Biochemist: Our target is a cytoplasmic protein from Pseudomonadota, and the sequence may be one domain of it. The binder is a nanobody of 119 residues. Both are numbered sequentially along the chains shown.
Target sequence: MNPDILEKLVTMKMPFGKHAGRALADLPGNYLAWFAREGFPKSELGQLLELMHTLDHNGLRGLLAPIQKAHGMTSRLREND
Starting nanobody: QVQLVESGGGLVQAGGSLRLSCAASGSISNILQMGWYRQAPGKQRELVATIISGGILIYADSVKGRFTISRDNAKNTVYLQMNSLKPEDTAVYYCRHMLYRGGILYDYWGQGTQVTVSS

The two are predicted to dock like this:
Amino acid sequence: MNPDILEKLVTMKMPFGKHAGRALADLPGNYLAWFAREGFPKSELGQLLELMHTLDHNGLRGLLAPIQKAHGMTSRLREND
Amino acid sequence: QVQLVESGGGLVQAGGSLRLSCAASGSISNILQMGWYRQAPGKQRELVATIISGGILIYADSVKGRFTISRDNAKNTVYLQMNSLKPEDTAVYYCRHMLYRGGILYDYWGQGTQVTVSS
């Protein structure tokens, strides 16, 4: 596993489908669950979607908040921090 | 399976320093986070400091500027340097590691080490 894998969830955008252009970390849980039922792609994207699904399923999306903050999601001058 | 063993706790006067260590035994790979939590009597366990995957360091506001988290990958050890200690830092400090392997999350906790800061 890549040591920056959580960071990639925040920075990588979904390249296709209904949610193309959204960060993987922002994908809806039911969309991720669809991939879990149908199969994740056999690629880095697929591994990241599986991780994102696993975090979502276990109520652990909160692990991503500090990473989102570190990535300059503070352009709003940190009023939401 | 991974086991976490904390050490370095004890009694210290306010304004003093302690360094906590958390040694991990067993195979550790694919670390999502590794860090320290604490629980004072009558309170809920709270985050103190953590290293997130990618090397991002997160501190609770109450310890920023006083505590420093670090790691030694060769020894599979995480440290918490605690400076300028206050009586309100008195708590049991727990080490936590979370790993992701083969689609499964593994959440490990140490037994805890007591830190007592006297005025």
């Amino acid at each position: 596993m890549n040591p920056d894998i959580l960071e990639k969830l925040v920075t990588m955008k979904m390249p296709f489908g209904k949610h193309a252009g959204r960060a993987l970390a922002d994908l809806p849980g039911n969309y991720l669950a669809w991939f879990a039922r149908e199969g994740f792609p056999k690629s880095e994207l697929g591994q990241l979607l599986e991780l994102m699904h696993t975090l979502d399923h276990n109520g652990l999306r909160g692990l991503l908040a500090p990473i989102q903050k570190a990535h300059g999601m503070t352009s709003r001058l940190r009023e939401n921090d | 399976q991974v086991q976490l063993v904390e050490s370095g706790g004890g009694l210290v006067q306010a304004g003093g320093s302690l360094r906590l260590s958390c040694a991990a035994s067993g195979s550790i790979s694919n670390i999502l986070q590794m860090g320290w939590y604490r629980q004072a009597p009558g309170k809920q366990r709270e985050l103190v400091a953590t290293i997130i995957s990618g090397g991002i360091l997160i501190y609770a506001d109450s310890v920023k500027g006083r505590f420093t988290i670090s790691r030694d990958n060769a020894k599979n050890t995480v440290y918490l340097q605690m400076n300028s200690l206050k009586p309100e830092d008195t708590a049991v400090y727990y080490c936590r590691h979370m790993l992701y392997r083969g689609g499964i999350l593994y959440d490990y906790w140490g037994q805890g080490t007591q830190v007592t800061v006297s005025s």
What does the site look like?

Structural biologist: It joins the target's first residues, M1 to D4, to helical surfaces carrying I5, L6, E7, Q47, E50, L51, T54, L55, N58, L60, L63, P66 and I67. That is mostly greasy, with acids at D4, E7 and E50. In the starting model, the binder's CDR1 meets M1, L6 and L63, its CDR2 meets P3, P66 and I67, and its CDR3 meets M1, L51, T54, L55 and L63. Structures and binding effects alike are computed here, not measured, so whether any design really binds is unknown.

Biochemist: Trial 1 is M98L, in CDR3. What does the methionine do in the starting design, our first reference?

Structural biologist: M98 rests against the target's L63. The replacement comes out ahead in the prediction and becomes the reference. L98 sits on L60 instead, while S53 and the backbone of G54 now hydrogen-bond to D4. N30 and Y100 lose their packing on M1. Leucine is stiffer than methionine and just as greasy, which may suit this patch.

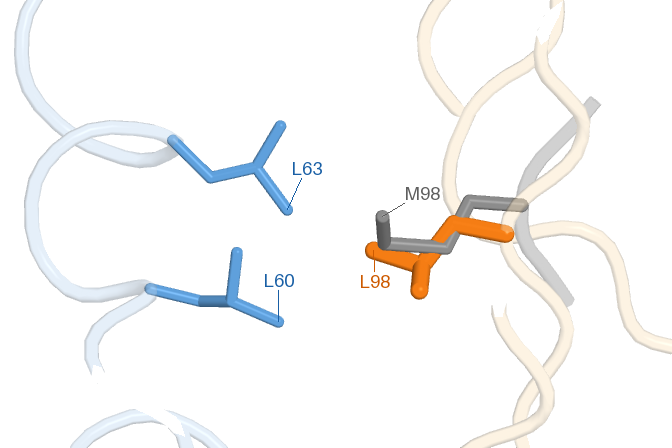
Close-up of M98L, with the old side chain in gray, the new one in orange and target residues L60 and L63 in blue. Here and below, any dashes link polar atoms that lie close in one sampled model; some don't hold up in repeat predictions, and the text doesn't count them.

Biochemist: Trial 2 is Y100E, also in CDR3. What is at stake?

Structural biologist: Y100 packs on L51 and T54, and its side chain hydrogen-bonds to the backbone of L51. The replacement is computed to be strongly unfavorable, so the reference stays. The model offers no trustworthy placement for E100, so its contacts can't be read. Probably the loss of the aromatic ring hurts, and a negative charge near E50 is unlikely to help.

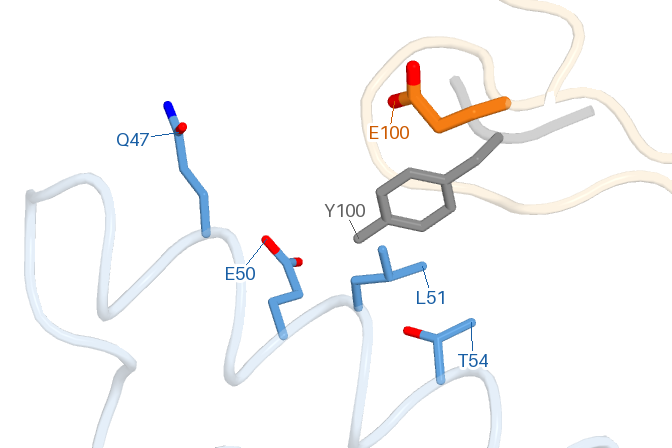
Close-up of Y100E, laid onto the earlier design's pose, with target residues Q47, E50, L51 and T54.

Biochemist: Trial 3 combines S53E + G54Q + R96S. The first two are in CDR2, the third in CDR3.

Structural biologist: In the reference, S53 hydrogen-bonds to D4 through its side chain and G54 does so through its backbone, while R96 only grazes L60. The trio is a far poorer predicted binder and is dropped. No reliable pose emerges, and the three effects can't be separated. One plausible factor is charge, since S53E puts an acid beside D4.

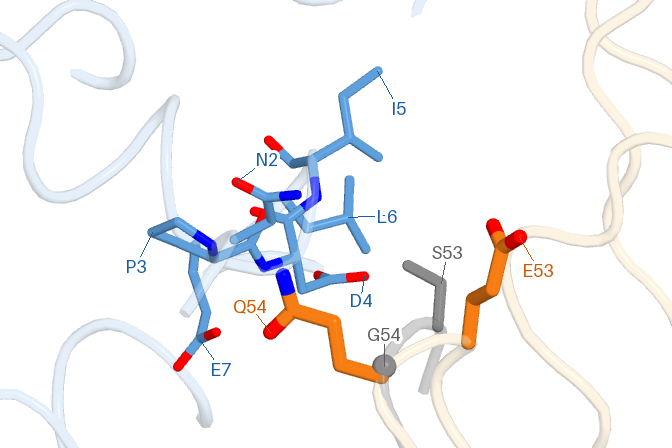
Close-up of S53E and G54Q, laid onto the earlier design's pose, with target residues N2, P3, D4, I5, L6 and E7.

Biochemist: Trial 4 is L32F, in CDR1. Leucine to phenylalanine keeps the position greasy but makes it larger.

Structural biologist: L32 packs on the target's L6. With phenylalanine the modelled interface deteriorates, plainly though not drastically, and the reference holds. F32 has no dependable placement. My inference is that the ring is too bulky for the space leucine occupies.

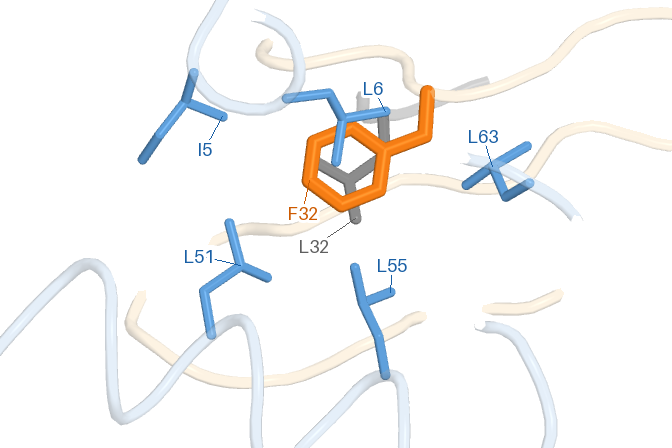
Close-up of L32F, with target residues I5, L6, L51, L55 and L63.

Biochemist: Trial 5 is G103V, in CDR3. What does the glycine touch?

Structural biologist: Very little: it skims E50 and T54. The replacement is expected to hurt, again plainly, and isn't kept. Yet V103 packs on E50, and its backbone hydrogen-bonds to T54. S53 also reaches L6 and Y100 reaches I5, but G54 loses its hydrogen bond to D4 and Y100 its packing on T54. Perhaps the added bulk disturbs those neighbors.

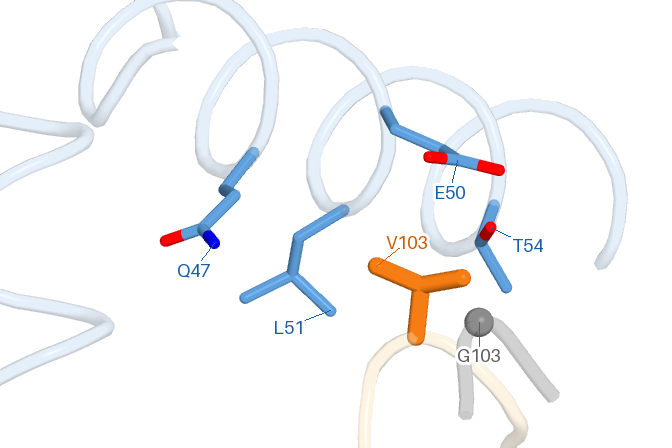
Close-up of G103V, with target residues Q47, E50, L51 and T54.

Biochemist: Trial 6 is Y100L. This time the tyrosine gives way to a greasy, uncharged side chain.

Structural biologist: The tyrosine's role is unchanged: packing on L51 and T54, plus the hydrogen bond to L51's backbone. Y100L falls far behind in the prediction, and the reference remains. L100 can't be placed with confidence. Leucine has neither an aromatic ring nor a hydroxyl, so greasiness alone is probably not enough here.

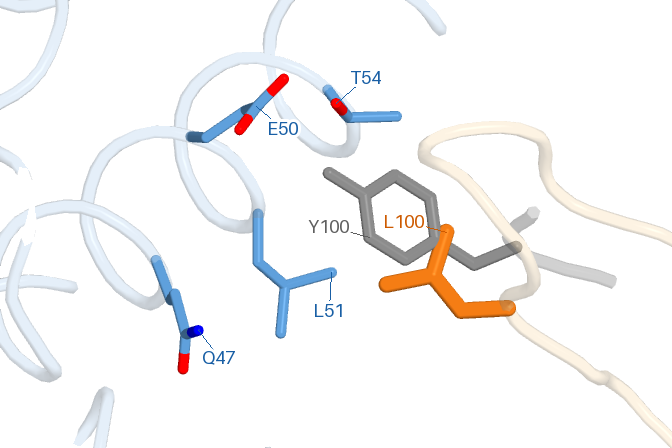
Close-up of Y100L, with target residues Q47, E50, L51 and T54.

Biochemist: Trial 7 is L32G, which removes the side chain that packs on L6.

Structural biologist: It is computed to be unfavorable by a wide margin, so L32 stays in the reference. The model settles on no convincing pose. The likely reason is simple: glycine has no side chain to cover L6.

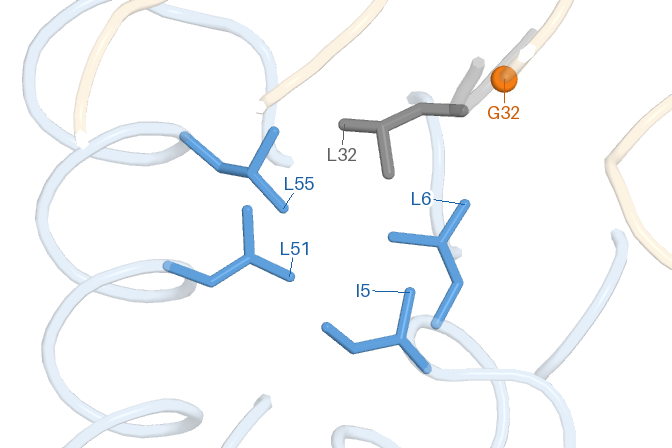
Close-up of L32G, laid onto the earlier design's pose, with target residues I5, L6, L51 and L55.

Biochemist: Trial 8 is L98G, at the position where leucine now packs on L60.

Structural biologist: This is another much poorer predicted binder, and it is set aside. G98 has no dependable placement either. Losing the greasy side chain presumably leaves L60 less well covered.

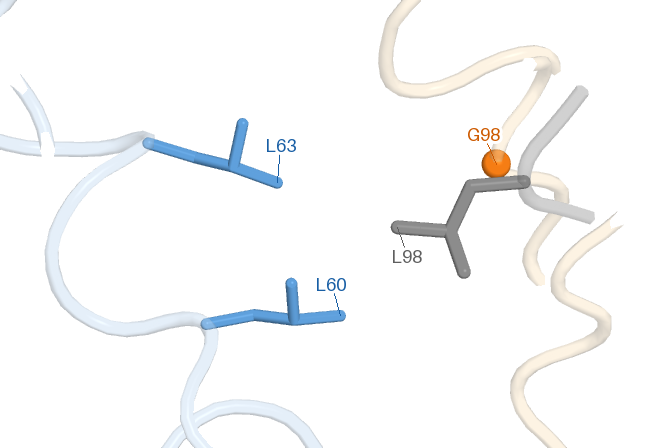
Close-up of L98G, with target residues L60 and L63.

Biochemist: Trial 9 is S29F, in CDR1. Does S29 touch the target?

Structural biologist: Not steadily. Even so, the replacement is expected to help, and it joins the reference. F29 makes no steady contact either. Elsewhere, S53 now packs on L6 and G103's backbone hydrogen-bonds to T54. Those gains may contribute, but the contacts don't show how F29 would bring them about.

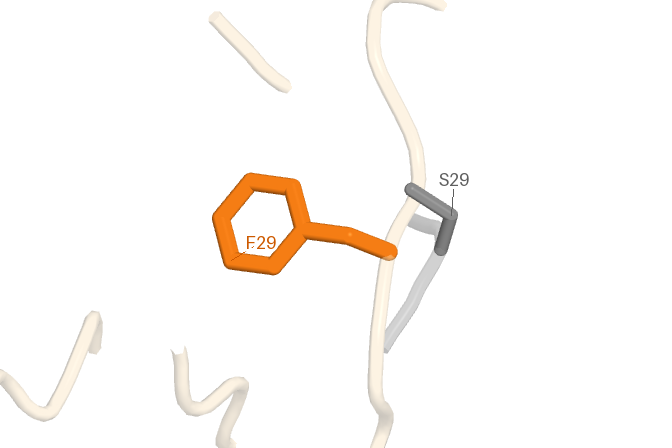
Close-up of S29F, with no target residue close enough to be drawn.

Biochemist: Trial 10 is S53A + Y100F + G103F. What do those three do in the updated reference?

Structural biologist: S53's side chain hydrogen-bonds to the backbone of P3 and packs on L6. Y100 packs on M1, L51 and T54, and hydrogen-bonds to E50 and to L51's backbone. G103 offers its backbone to T54. The modelled interface deteriorates badly, so the reference is unchanged. There is no trustworthy pose, and no single replacement can be blamed. Still, S53A and Y100F each remove a hydroxyl that was hydrogen-bonding.

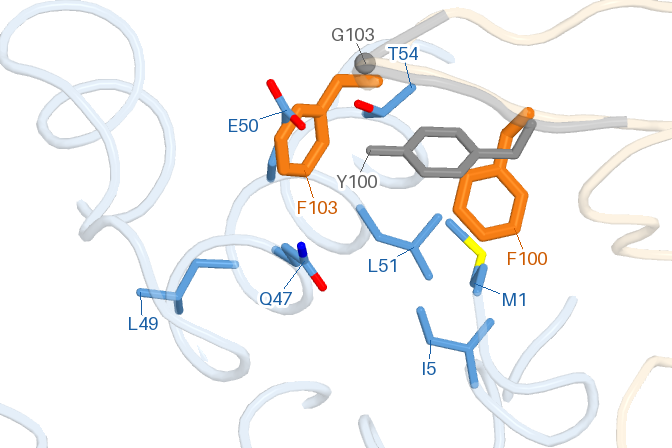
Close-up of Y100F and G103F, laid onto the earlier design's pose, with target residues M1, I5, Q47, L49, E50, L51 and T54.

Biochemist: Trial 11 is S53I + L98M + Y100L. S53 and Y100 have the contacts you just gave. And L98?

Structural biologist: In this reference L98 only brushes L60 and L63. The combination comes out far behind in the prediction and goes no further. Again no pose can be relied on. The effects are entangled, though Y100L alone was already strongly unfavorable in trial 6, so it may account for much of this.

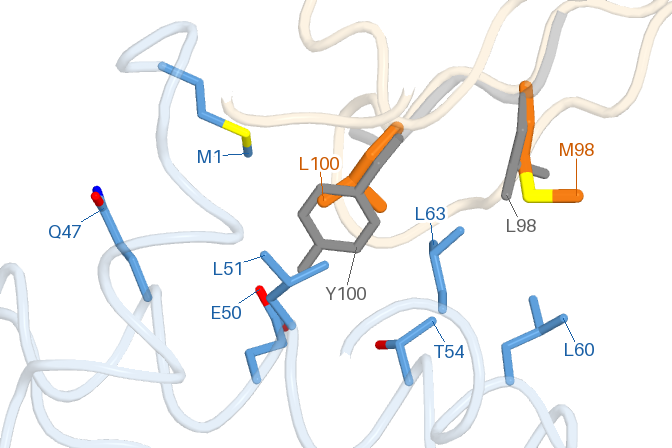
Close-up of L98M and Y100L, laid onto the earlier design's pose, with target residues M1, Q47, E50, L51, T54, L60 and L63.

Biochemist: Trial 12 is I52L + I58Y + I104L, two in CDR2 and one in CDR3.

Structural biologist: I52 packs on L63, P66 and I67, I58 packs on P66, and I104 barely meets T54. Together the replacements make a better predicted binder, and all three enter the reference. L52 keeps its contacts and adds L6. Y58 still packs on P66, L104 still barely meets T54, and L32 now also reaches M1. The wider greasy contact of L52 may help, but the credit can't be divided.

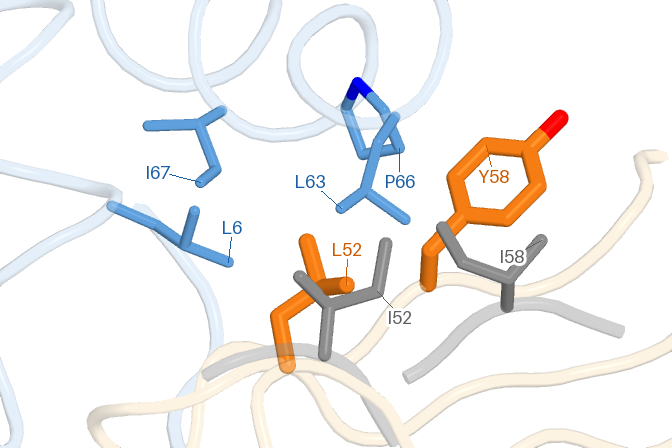
Close-up of I52L and I58Y, with target residues L6, L63, P66 and I67.

Biochemist: Trial 13 is Y100L once more, now in the new reference.

Structural biologist: Here Y100 hydrogen-bonds to E50 and to L51's backbone, and packs on L51 and T54. The altered surroundings don't rescue leucine: it is computed to be far worse, and tyrosine stays. L100 again lacks a confident position. As before, leucine can supply neither the ring nor the hydrogen bonds.

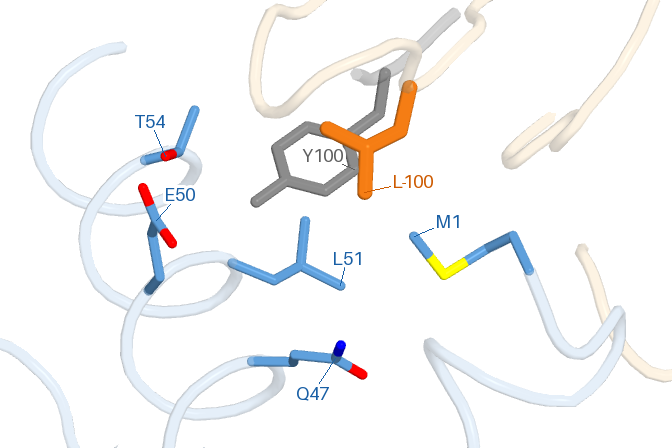
Close-up of Y100L, with target residues M1, Q47, E50, L51 and T54.

Biochemist: Trial 14 is S53F. The serine hydrogen-bonds to P3's backbone and packs on L6. Could a large ring gain more?

Structural biologist: It does gain contacts, with F53 packing on M1, P3, I5 and L6. Nevertheless, the replacement is expected to hurt severely, and the reference stands. The serine's hydrogen bond goes, as do G54's backbone bond with P3 and Y100's bond to L51's backbone. The ring's bulk probably costs more in lost polar contacts than its packing returns.

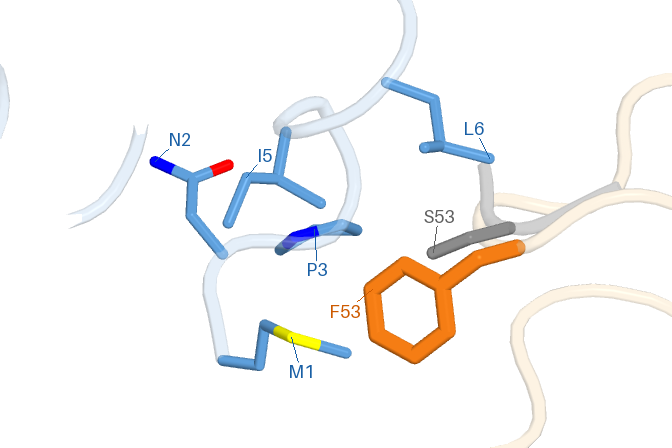
Close-up of S53F, with target residues M1, N2, P3, I5 and L6.

Biochemist: Trial 15 is I31D, in CDR1, where isoleucine just grazes M1.

Structural biologist: Aspartate grazes M1 too, yet the design is a far poorer predicted binder and isn't adopted. Y100 loses its hydrogen bond to L51's backbone, and G103 loses its bond to T54, while L98 packs on L60. Swapping a greasy side chain for a charged one may be unfavorable here, but the direct contacts don't explain so large a drop.

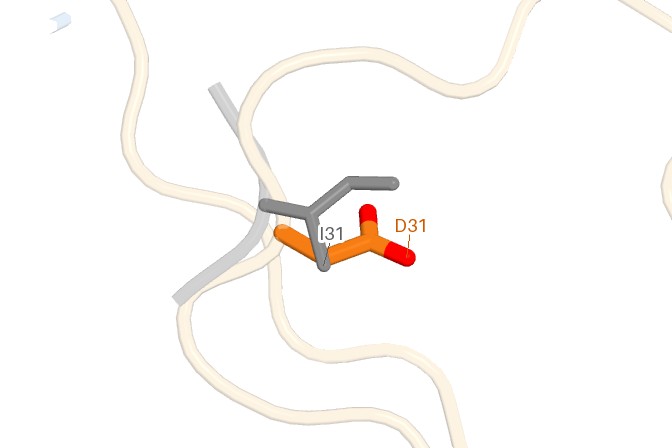
Close-up of I31D, with no target residue close enough to be drawn.

Biochemist: Trial 16 is L52W, replacing the leucine that packs on L6, L63, P66 and I67.

Structural biologist: The prediction turns sharply against it, and L52 is retained. W52 has no reliable pose. Tryptophan is greasy but much larger, so it is probably too big for this spot.

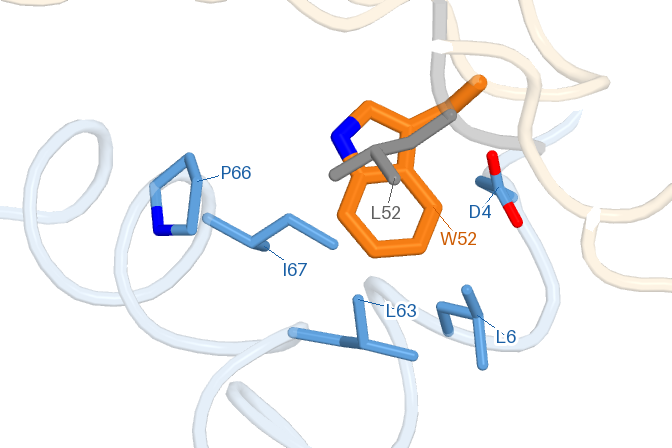
Close-up of L52W, with target residues D4, L6, L63, P66 and I67.

Biochemist: Trial 17 is I56L + Y100N + G103L. I56 is the new position, in CDR2.

Structural biologist: I56 packs on E7 and I67, Y100 has the contacts given in trial 13, and G103's backbone bonds to T54. The trio is computed to be highly unfavorable, leaving the reference as it was. No pose is dependable and the effects can't be separated, but Y100N certainly removes an aromatic ring.

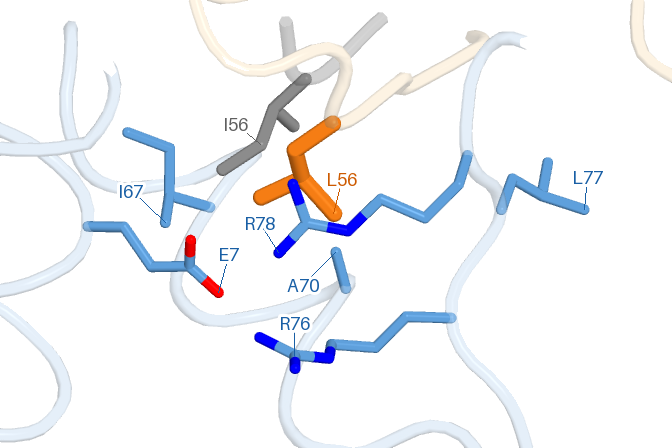
Close-up of I56L, with target residues E7, I67, A70, R76, L77 and R78.

Biochemist: So which design finishes on top?

Structural biologist: The one from trial 12, carrying S29F, I52L, I58Y, M98L and I104L. It is predicted to be far better than the starting nanobody, with a confident modelled interface.
Final nanobody: QVQLVESGGGLVQAGGSLRLSCAASGSIFNILQMGWYRQAPGKQRELVATILSGGILYYADSVKGRFTISRDNAKNTVYLQMNSLKPEDTAVYYCRHLLYRGGLLYDYWGQGTQVTVSS

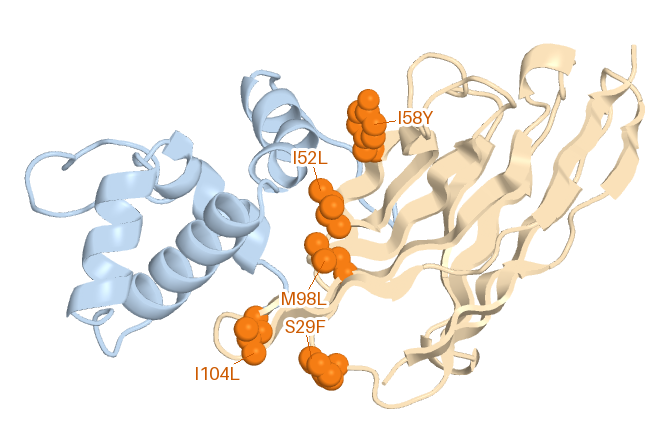
The whole final complex, with the target in pale blue, the binder in pale orange and the side chains that differ from the start as orange spheres.

Biochemist: What, then, does this target want from a binder?

Structural biologist: Above all, the predictions favor tyrosine at 100, a ring that packs on L51 and T54 with a hydroxyl that hydrogen-bonds. Glutamate and leucine each fail there alone; phenylalanine and asparagine were tried only in combinations. Next come medium-sized greasy side chains. Leucine at 32 covers L6, where phenylalanine is worse and glycine far worse. Leucine at 98 beats methionine in the one direct comparison, and glycine does badly. Leucine at 52 spans L6, L63, P66 and I67, though it arrived alongside Y58 and L104; tryptophan there is strongly disfavored.

Biochemist: And the small or polar positions?

Structural biologist: Keep serine at 53, bonded to P3's backbone, since phenylalanine packs more but fares far worse. Keep glycine at 103, because valine is worse; larger side chains there were tried only in failing combinations. Glycine at 54 pairs with P3 through its backbone, but its replacement was never isolated. Phenylalanine at 29 is favored for reasons the contacts don't reveal. Avoid aspartate at 31, be wary of new acids near D4 and E50, and don't take added contact alone as a sign of a better binder.